Scientist: Let's start with the design itself. The target is a 3D domain-containing protein from Candidatus Epulonipiscium sp, possibly just one domain of it. The binder is a 76-residue minibinder. Here are both chains.
Target sequence: MVSSQITGEKLIQEAQNKIIERGTKSKNEIDGYTYAKALNVKATGYTPYDPGCNGITATGTQAKKGVIAVDPNVIPLGTKVYIPGYGKAVAEDVGGAIKGNKIDLCYTSKAEAYGWGVRNVTVYILND
Starting binder sequence: SLENMSREELIRAALPLAFMLYRKMARQQGGQQQQQQQQQQQQDDREFKAWALKKLKGMSPEDLREVARELMRMLS

The two are predicted to dock like this:
């Protein structure tokens, strides 16, 4: 039975299965961003003007909205992320209270930081 | 007016404003999980109030006035 391994019907079915399998494997998308993995964290807000802040991040950049403080053992410095309700961000900073699955979101004003407050949120690690 | 308030009076005024903004923005951002939502919300509210009070207590009267003004602006 020459066609048992290579019948037209079998080849079509195998190609369709690969297309379905490929489609189901490529679903790491959120709000139009493609991501590598997701982490659940507790996120607070801060400003560059808080006590203990000098306006300069741990990587030497200016602290501003779009910067987050992280535990580098959990989220390496330089990592680009997406955080629903905050936006795209880069892990540029650290803090003594920011360990494990905890992050701090930089805002331009204390009122904005309070508008965020303290929340559990998902951090999506973005693909380069 | 805010200029005539003591530090303690400013904290008492700012905390409810901060809480109102927190609740407003949480409502605007979230889908809601129906189950356990009331217990989770009460815990979240308590955690926010403790966090916010600690921040406010570390501020000078001038900083408290500035935060209060901005909170009122963002709520208007």
């Amino acid at each position: 039975m020459v066609s048992s391994q290579i019948t037209g019907e079998k080849l079509i079915q195998e190609a369709q299965n690969k297309i379905i399998e490929r489609g189901t494997k490529s679903k790491n998308e959120i709000d139009g961003y493609t991501y590598a993995k997701a982490l659940n964290v507790k996120a607070t807000g801060y400003t560059p003007y808080d006590p203990g802040c000098n306006g300069i991040t741990a990587t030497g950049t200016q602290a501003k909205k779009g910067v987050i403080a992280v535990d580098p053992n959990v989220i390496p410095l330089g990592t680009k992320v997406y955080i629903p309700g905050y936006g795209k961000a880069v892990a540029e900073d650290v803090g003594g209270a920011i360990k494990g699955n905890k992050i701090d979101l930089c805002y331009t004003s204390k009122a904005e930081a309070y508008g965020w407050g303290v929340r559990n949120v998902t951090v999506y690690i973005l693909n380069d | 007016s805010l200029e005539n308030m003591s530090r303690e009076e400013l904290i008492r005024a700012a905390l409810p404003l901060a809480f109102m903004l927190y609740r407003k923005m949480a409502r605007q951002q979230g889908g809601q999980q129906q189950q356990q939502q009331q217990q989770q919300q009460q815990q979240d509210d308590r955690e926010f109030k403790a966090w916010a009070l600690k921040k406010l207590k570390g501020m000078s009267p001038e900083d408290l006035r500035e935060v209060a003004r901005e909170l009122m602006r963002m709520l208007s």
How does the binder sit?

Colleague: Three binder helices hold it, mostly against target residues 109 to 119. From helix 1, Ala18 packs on the target's Tyr114, Leu21 and Met25 on Gly115, and Gln29 reaches Gly85 and Arg119. From helix 2, Glu47 forms a salt bridge with target Lys42 and Lys55 one with Asp50, while Phe48, Trp51 and Leu56 cover Tyr114, Gly117 and Val118. Met59, in the loop that follows, packs on Lys110 and Tyr114. From helix 3, Val67, Glu70, Leu71 and Met74 line the target helix around Lys110 to Glu112. Keep in mind that the poses and the effects of every change are inferred from how a structure prediction model rates the interface; nothing here is measured.

Scientist: Then this design is the reference. The first change is Q29G, near the end of helix 1. Relative to the reference, is that candidate a tighter or a looser binder?

Colleague: Gln29 packs on the target's Gly85 and hydrogen-bonds to Arg119. The prediction is neither: affinity about matches the reference, which stays as it is. Gly29 has no side chain and makes no steady contact with the target, so the glutamine's contacts probably contribute little here.

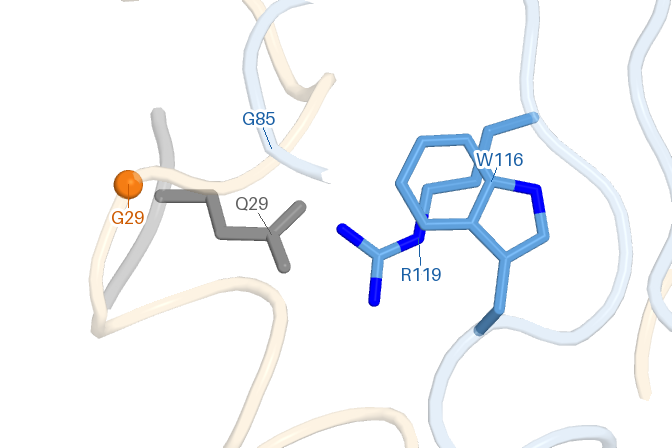
Close-up of Q29G, with the old side chain in gray, the new one in orange and target residues Gly85, Trp116 and Arg119 in blue. Each close-up shows one of several predicted models, with close polar atoms joined by dashes; some don't hold up in repeat predictions, and the text doesn't count them.

Scientist: Next is F48K, on helix 2, where Phe48 packs on the target's Gly117. After this change, does the binder bind more or less avidly?

Colleague: Far less avidly, by the prediction, so the reference stands. The model doesn't settle on a pose, which means Lys48 has no contacts we can trust. One plausible reason is that a charged side chain suits this spot poorly, where an uncharged ring sat before.

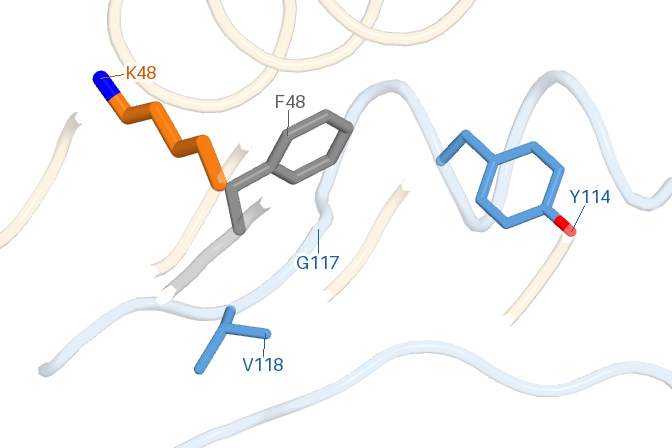
Close-up of F48K, the variant laid onto the earlier design's pose, with target residues Tyr114, Gly117 and Val118.

Scientist: Further along helix 2, Leu56 packs on the target's Tyr114. Is the L56V candidate worth pursuing for binding?

Colleague: No, it is predicted to bind worse, and the reference is kept. The modelled placement is too uncertain to say what Val56 touches. Valine is shorter than leucine, so it may simply cover less of the tyrosine.

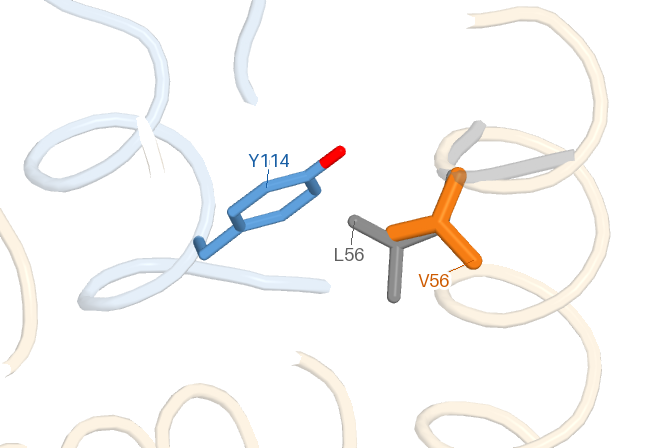
Close-up of L56V, the variant laid onto the earlier design's pose, with target residue Tyr114.

Scientist: Over to helix 3 and E70T. Glu70 hydrogen-bonds to the target's Ser109 and packs on Ala111. Does the change make the association less stable?

Colleague: Yes, much less stable, as predicted, and it isn't carried forward. No reliable pose comes out for Thr70. Threonine is shorter and has no charge, and losing the negative charge may be what hurts.

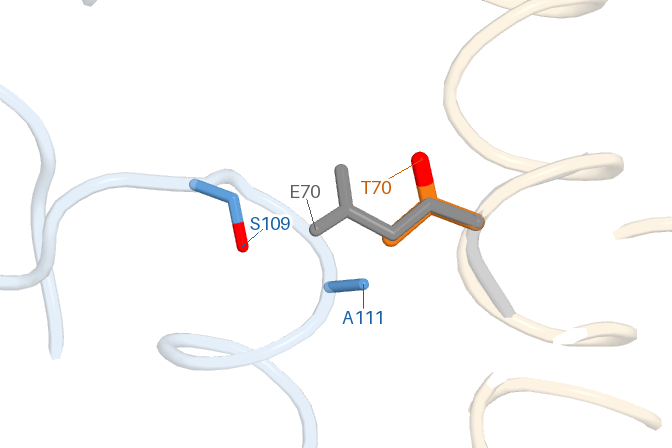
Close-up of E70T, the variant laid onto the earlier design's pose, with target residues Ser109 and Ala111.

Scientist: The same glutamate can also become a large aromatic residue, in E70Y. Tell me plainly whether that helps or harms binding.

Colleague: It harms it, according to the prediction, though less severely than threonine does. The reference holds. Again the pose is unsettled, so Tyr70's contacts are unknown. Tyrosine offers plenty of size but no negative charge, which fits the same tentative explanation.

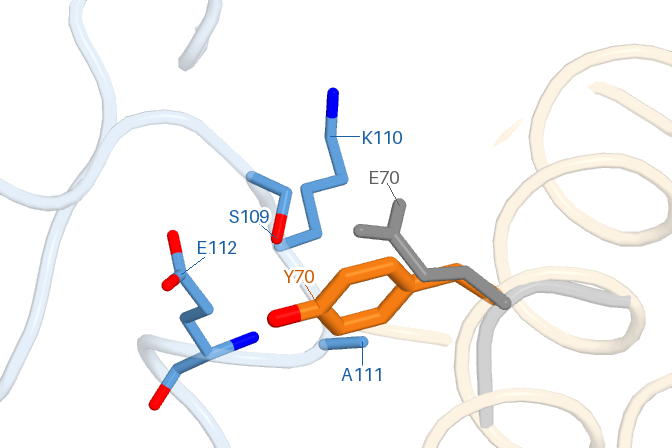
Close-up of E70Y, the variant laid onto the earlier design's pose, with target residues Ser109, Lys110, Ala111 and Glu112.

Scientist: Back on helix 1, Met25 packs on the target's Gly115. I only have budget for variants that improve binding. Does M25Q qualify?

Colleague: It doesn't; predicted binding is flat, and the reference is unchanged. Gln25 still packs on Gly115. The two side chains are similar in length, and neither is charged, so the swap probably costs little.

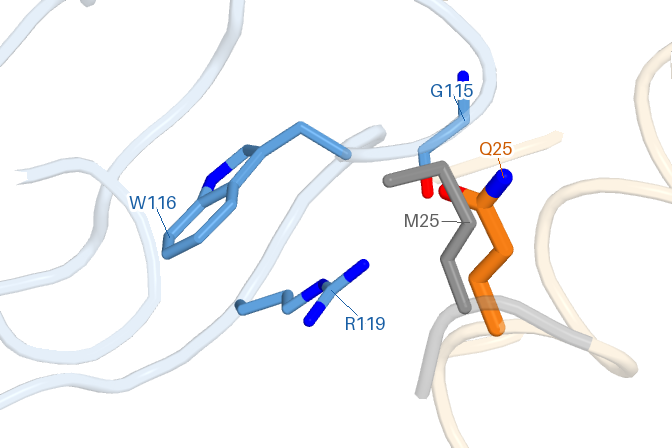
Close-up of M25Q, with target residues Gly115, Trp116 and Arg119.

Scientist: One turn earlier on helix 1 is Tyr22, which only grazes the target, lightly meeting residues 114 to 119. With Y22M, is the candidate a tighter or a looser binder than the reference?

Colleague: Looser, the model suggests, so Tyr22 stays. Where Met22 would sit is not clear from the prediction. The change removes an aromatic ring and its hydroxyl, and methionine may be a poor stand-in for that broad, light contact.

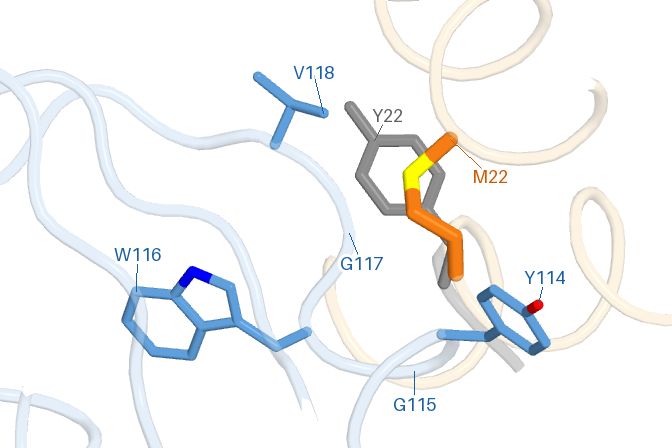
Close-up of Y22M, with target residues Tyr114, Gly115, Trp116, Gly117 and Val118.

Scientist: Position 48 again, this time F48L. The phenylalanine there packs on the target's Gly117. Does the binder now bind more or less avidly?

Colleague: Far less avidly, the prediction says, and the reference remains. There is no dependable pose from which to read Leu48's contacts, so they can't explain the drop. Leucine is still oily, so an oily side chain alone doesn't seem to be enough here.

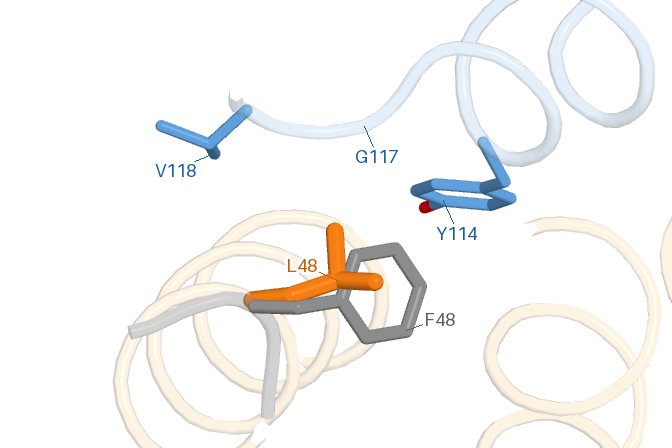
Close-up of F48L, the variant laid onto the earlier design's pose, with target residues Tyr114, Gly117 and Val118.

Scientist: And position 70 once more, with E70D. The glutamate's contacts are the hydrogen bond to the target's Ser109 and the packing on Ala111. Is this candidate worth pursuing for binding?

Colleague: Not for binding; it is predicted to be about the same, so nothing is carried forward. Asp70 loses the hydrogen bond and only brushes Ala111. Yet it keeps the negative charge that threonine and tyrosine lack, which may be why it holds up where they don't.

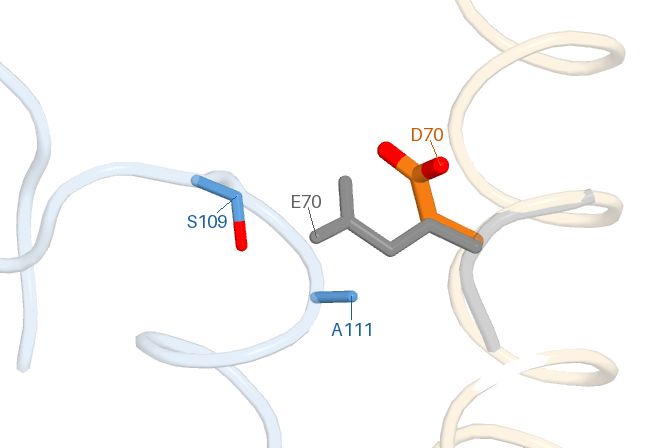
Close-up of E70D, with target residues Ser109 and Ala111.

Scientist: Now M25D. Met25, remember, packs on the target's Gly115. Does aspartate there make the association less stable?

Colleague: Yes, far less stable by the prediction, and Met25 stays. The model can't place this variant with any confidence. Glutamine is tolerated here, so polarity alone isn't the likely problem; aspartate's charge, its shorter reach or both could be.

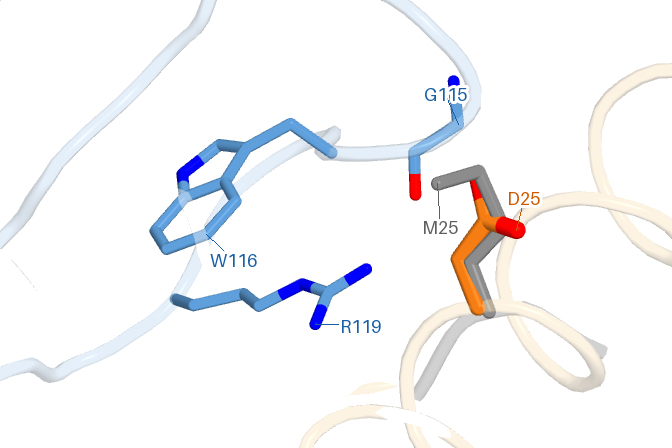
Close-up of M25D, the variant laid onto the earlier design's pose, with target residues Gly115, Trp116 and Arg119.

Scientist: One more at position 48: F48T, again replacing the ring that packs on the target's Gly117. Does it help or harm binding?

Colleague: It helps, by the prediction, and this candidate becomes the reference. Thr48 still packs on Gly117 and adds a hydrogen bond to the backbone of the target's Val118. Elsewhere, the binder's Gln40 now packs on Asn120, and Asp44 packs on Arg119 and hydrogen-bonds to the backbone of Asn120, while Lys55 loses its salt bridge with Asp50. Threonine is small, uncharged and able to hydrogen-bond, a combination neither lysine nor leucine offers, and that may be what suits this spot.

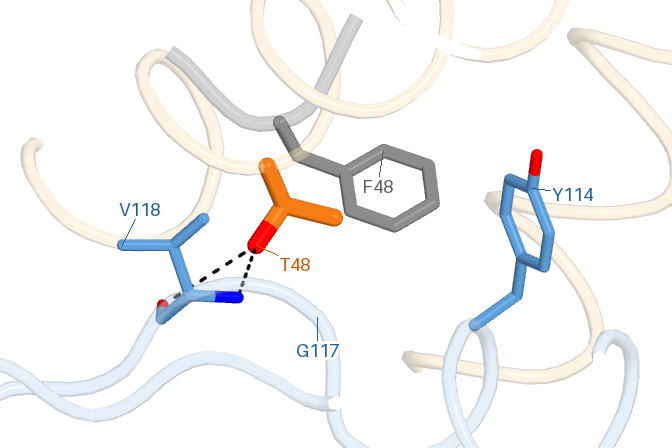
Close-up of F48T, with target residues Tyr114, Gly117 and Val118.

Scientist: So Thr48 is in the reference from here on. Q34E is in the long glutamine-rich loop between helices 1 and 2, where Gln34 has no steady contact with the target. Does it qualify as an improvement?

Colleague: It doesn't; predicted binding is flat, and the reference keeps Gln34. Glu34 doesn't reach the target steadily either. The salt bridge between the binder's Lys55 and the target's Asp50 returns, but with no visible gain in the prediction.

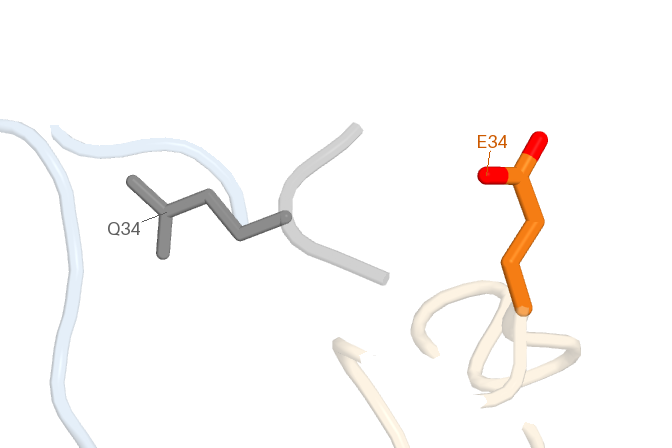
Close-up of Q34E, the old binder laid onto the new pose, with no target residue close enough to be drawn.

Scientist: Same loop position, but Q34Y. Gln34 still touches nothing steadily. Tighter or looser than the reference?

Colleague: Tighter, as predicted, so Tyr34 joins Thr48 in the reference. Tyr34 makes no steady contact with the target, however, and no other contact changes. The contacts don't explain this gain.

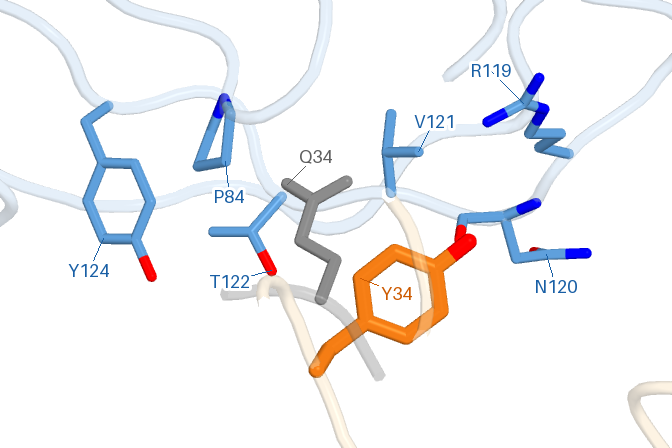
Close-up of Q34Y, with target residues Pro84, Arg119, Asn120, Val121, Thr122 and Tyr124.

Scientist: G31M is at the start of that loop, and Gly31 has no steady target contact. Does the binder bind more or less avidly with methionine there?

Colleague: Far less avidly, it is predicted, and Gly31 stays. Met31 merely skims the target's Arg119. Glycine is the most flexible residue, so the loop may need that freedom more than it needs another side chain.

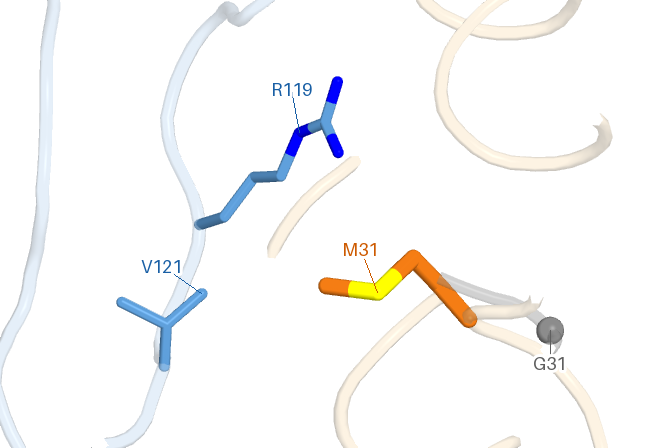
Close-up of G31M, with target residues Arg119 and Val121.

Scientist: At position 56, where leucine packs on the target's Tyr114, there is also L56W. Is it worth pursuing?

Colleague: No, it is predicted to bind far worse, and the reference keeps its leucine. Trp56 gets no trustworthy placement. Tryptophan is much bulkier than leucine, so crowding is a reasonable guess, just as valine may be too small.

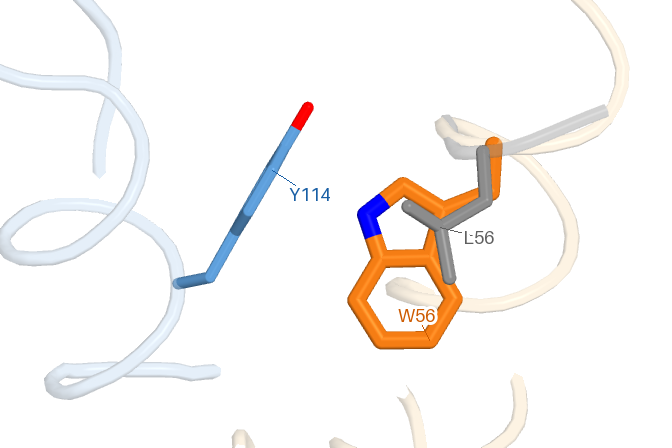
Close-up of L56W, with target residue Tyr114.

Scientist: On helix 1, Ala26 barely meets the target's Arg119. Does A26L make the association less stable?

Colleague: No, it is expected to become more stable, and Leu26 enters the reference. The leucine packs on Arg119. Elsewhere, the binder's Tyr22 now packs on Trp116 and Ala52 on Tyr114, though Asp44 loses a hydrogen bond to Asn120. Leucine is larger than alanine, so it can probably cover more of the target.

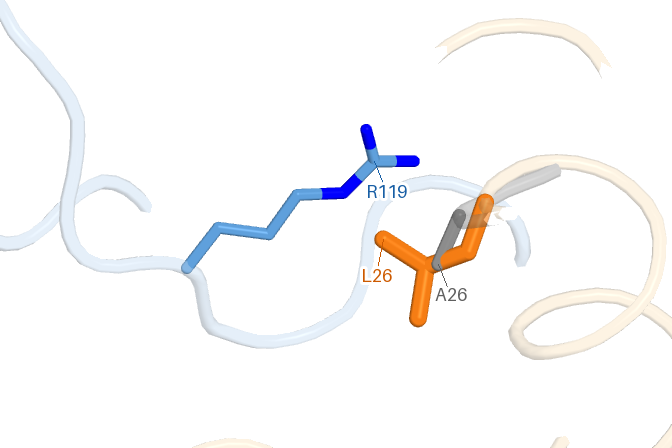
Close-up of A26L, with target residue Arg119.

Scientist: That brings in Ala52, on helix 2, which now packs on the target's Tyr114. Tell me plainly whether A52N helps or harms.

Colleague: Neither, really, by the prediction, and Ala52 stays. Asn52 keeps the packing and adds a hydrogen bond to the backbone of Tyr114. In exchange, the binder's Tyr22 loses its packing on Gly117, and Trp51 loses its packing on both Tyr114 and Gly117. Those losses may cancel the gain.

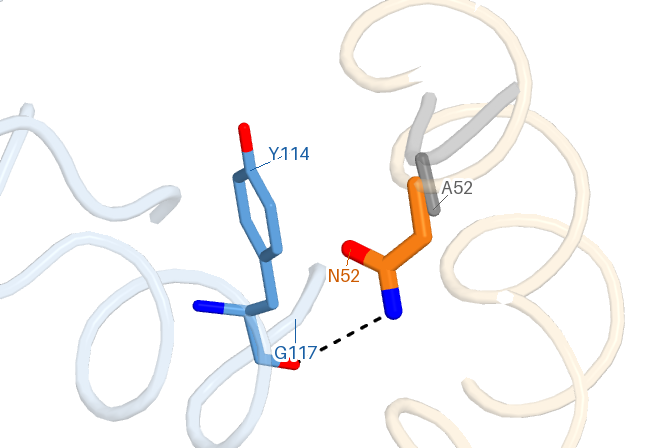
Close-up of A52N, with target residues Tyr114 and Gly117.

Scientist: Then M59E, in the loop after helix 2, where Met59 packs on the target's Lys110 and Tyr114. Does it qualify for my budget?

Colleague: It qualifies; predicted binding goes up, and Glu59 is carried forward. It packs on Lys110, forms a salt bridge with it and hydrogen-bonds to Tyr114. Elsewhere, Leu56 gains a hydrogen bond from its own backbone to Tyr114, and Asp63 gains a salt bridge with Lys110, while Tyr22 no longer packs on Trp116. The likely reason is charge: an acid facing a lysine.

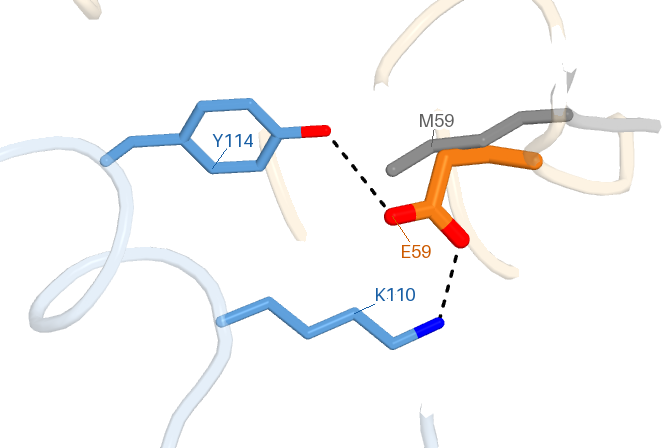
Close-up of M59E, with target residues Lys110 and Tyr114.

Scientist: Which design is the best overall, then?

Colleague: This last one, which carries A26L/Q34Y/F48T/M59E. It is predicted to bind far better than the starting design, with a confidently modelled interface, though whether it really binds is unknown.
Final binder sequence: SLENMSREELIRAALPLAFMLYRKMLRQQGGQQYQQQQQQQQQDDRETKAWALKKLKGESPEDLREVARELMRMLS

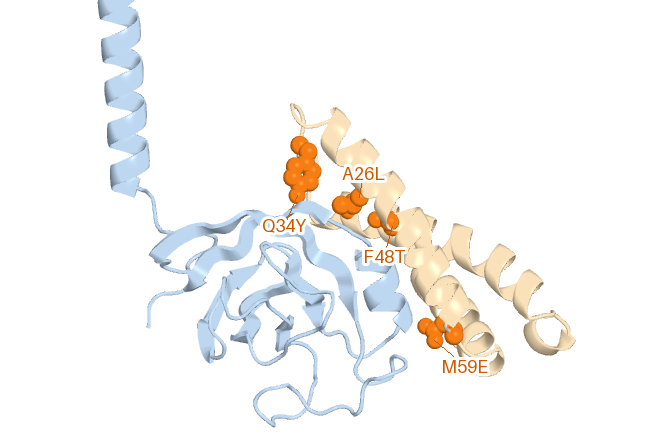
The whole final complex, with the target in pale blue, the binder in pale orange and the side chains that differ from the start as orange spheres.

Scientist: So what does this target want from a binder?

Colleague: The predictions favor a close fit along target residues 109 to 120, with the right side chain at a few positions. Against Tyr114, position 56 wants leucine: both the smaller valine and the bulkier tryptophan lose. Beside Gly117 and Val118, position 48 favors small, uncharged threonine over phenylalanine, and lysine and leucine are to be avoided. Near Gly115, position 25 accepts methionine or glutamine but not aspartate, and tyrosine is better than methionine at position 22. At Arg119, leucine at position 26 beats alanine.

Around Lys110, acids look useful. Glu59 pairs with it directly, and position 70 accepts glutamate or aspartate but neither threonine nor tyrosine, even though aspartate loses most of the direct contact.

Away from the main contacts, keep Gly31 rather than methionine. Tyr34 is favored for reasons the contacts don't show, and Gln29 seems dispensable, at least in the starting design. Trp51, Glu47, Val67, Leu71 and Met74 also contact the target in the final model, but no change tests them, so their importance is presumed.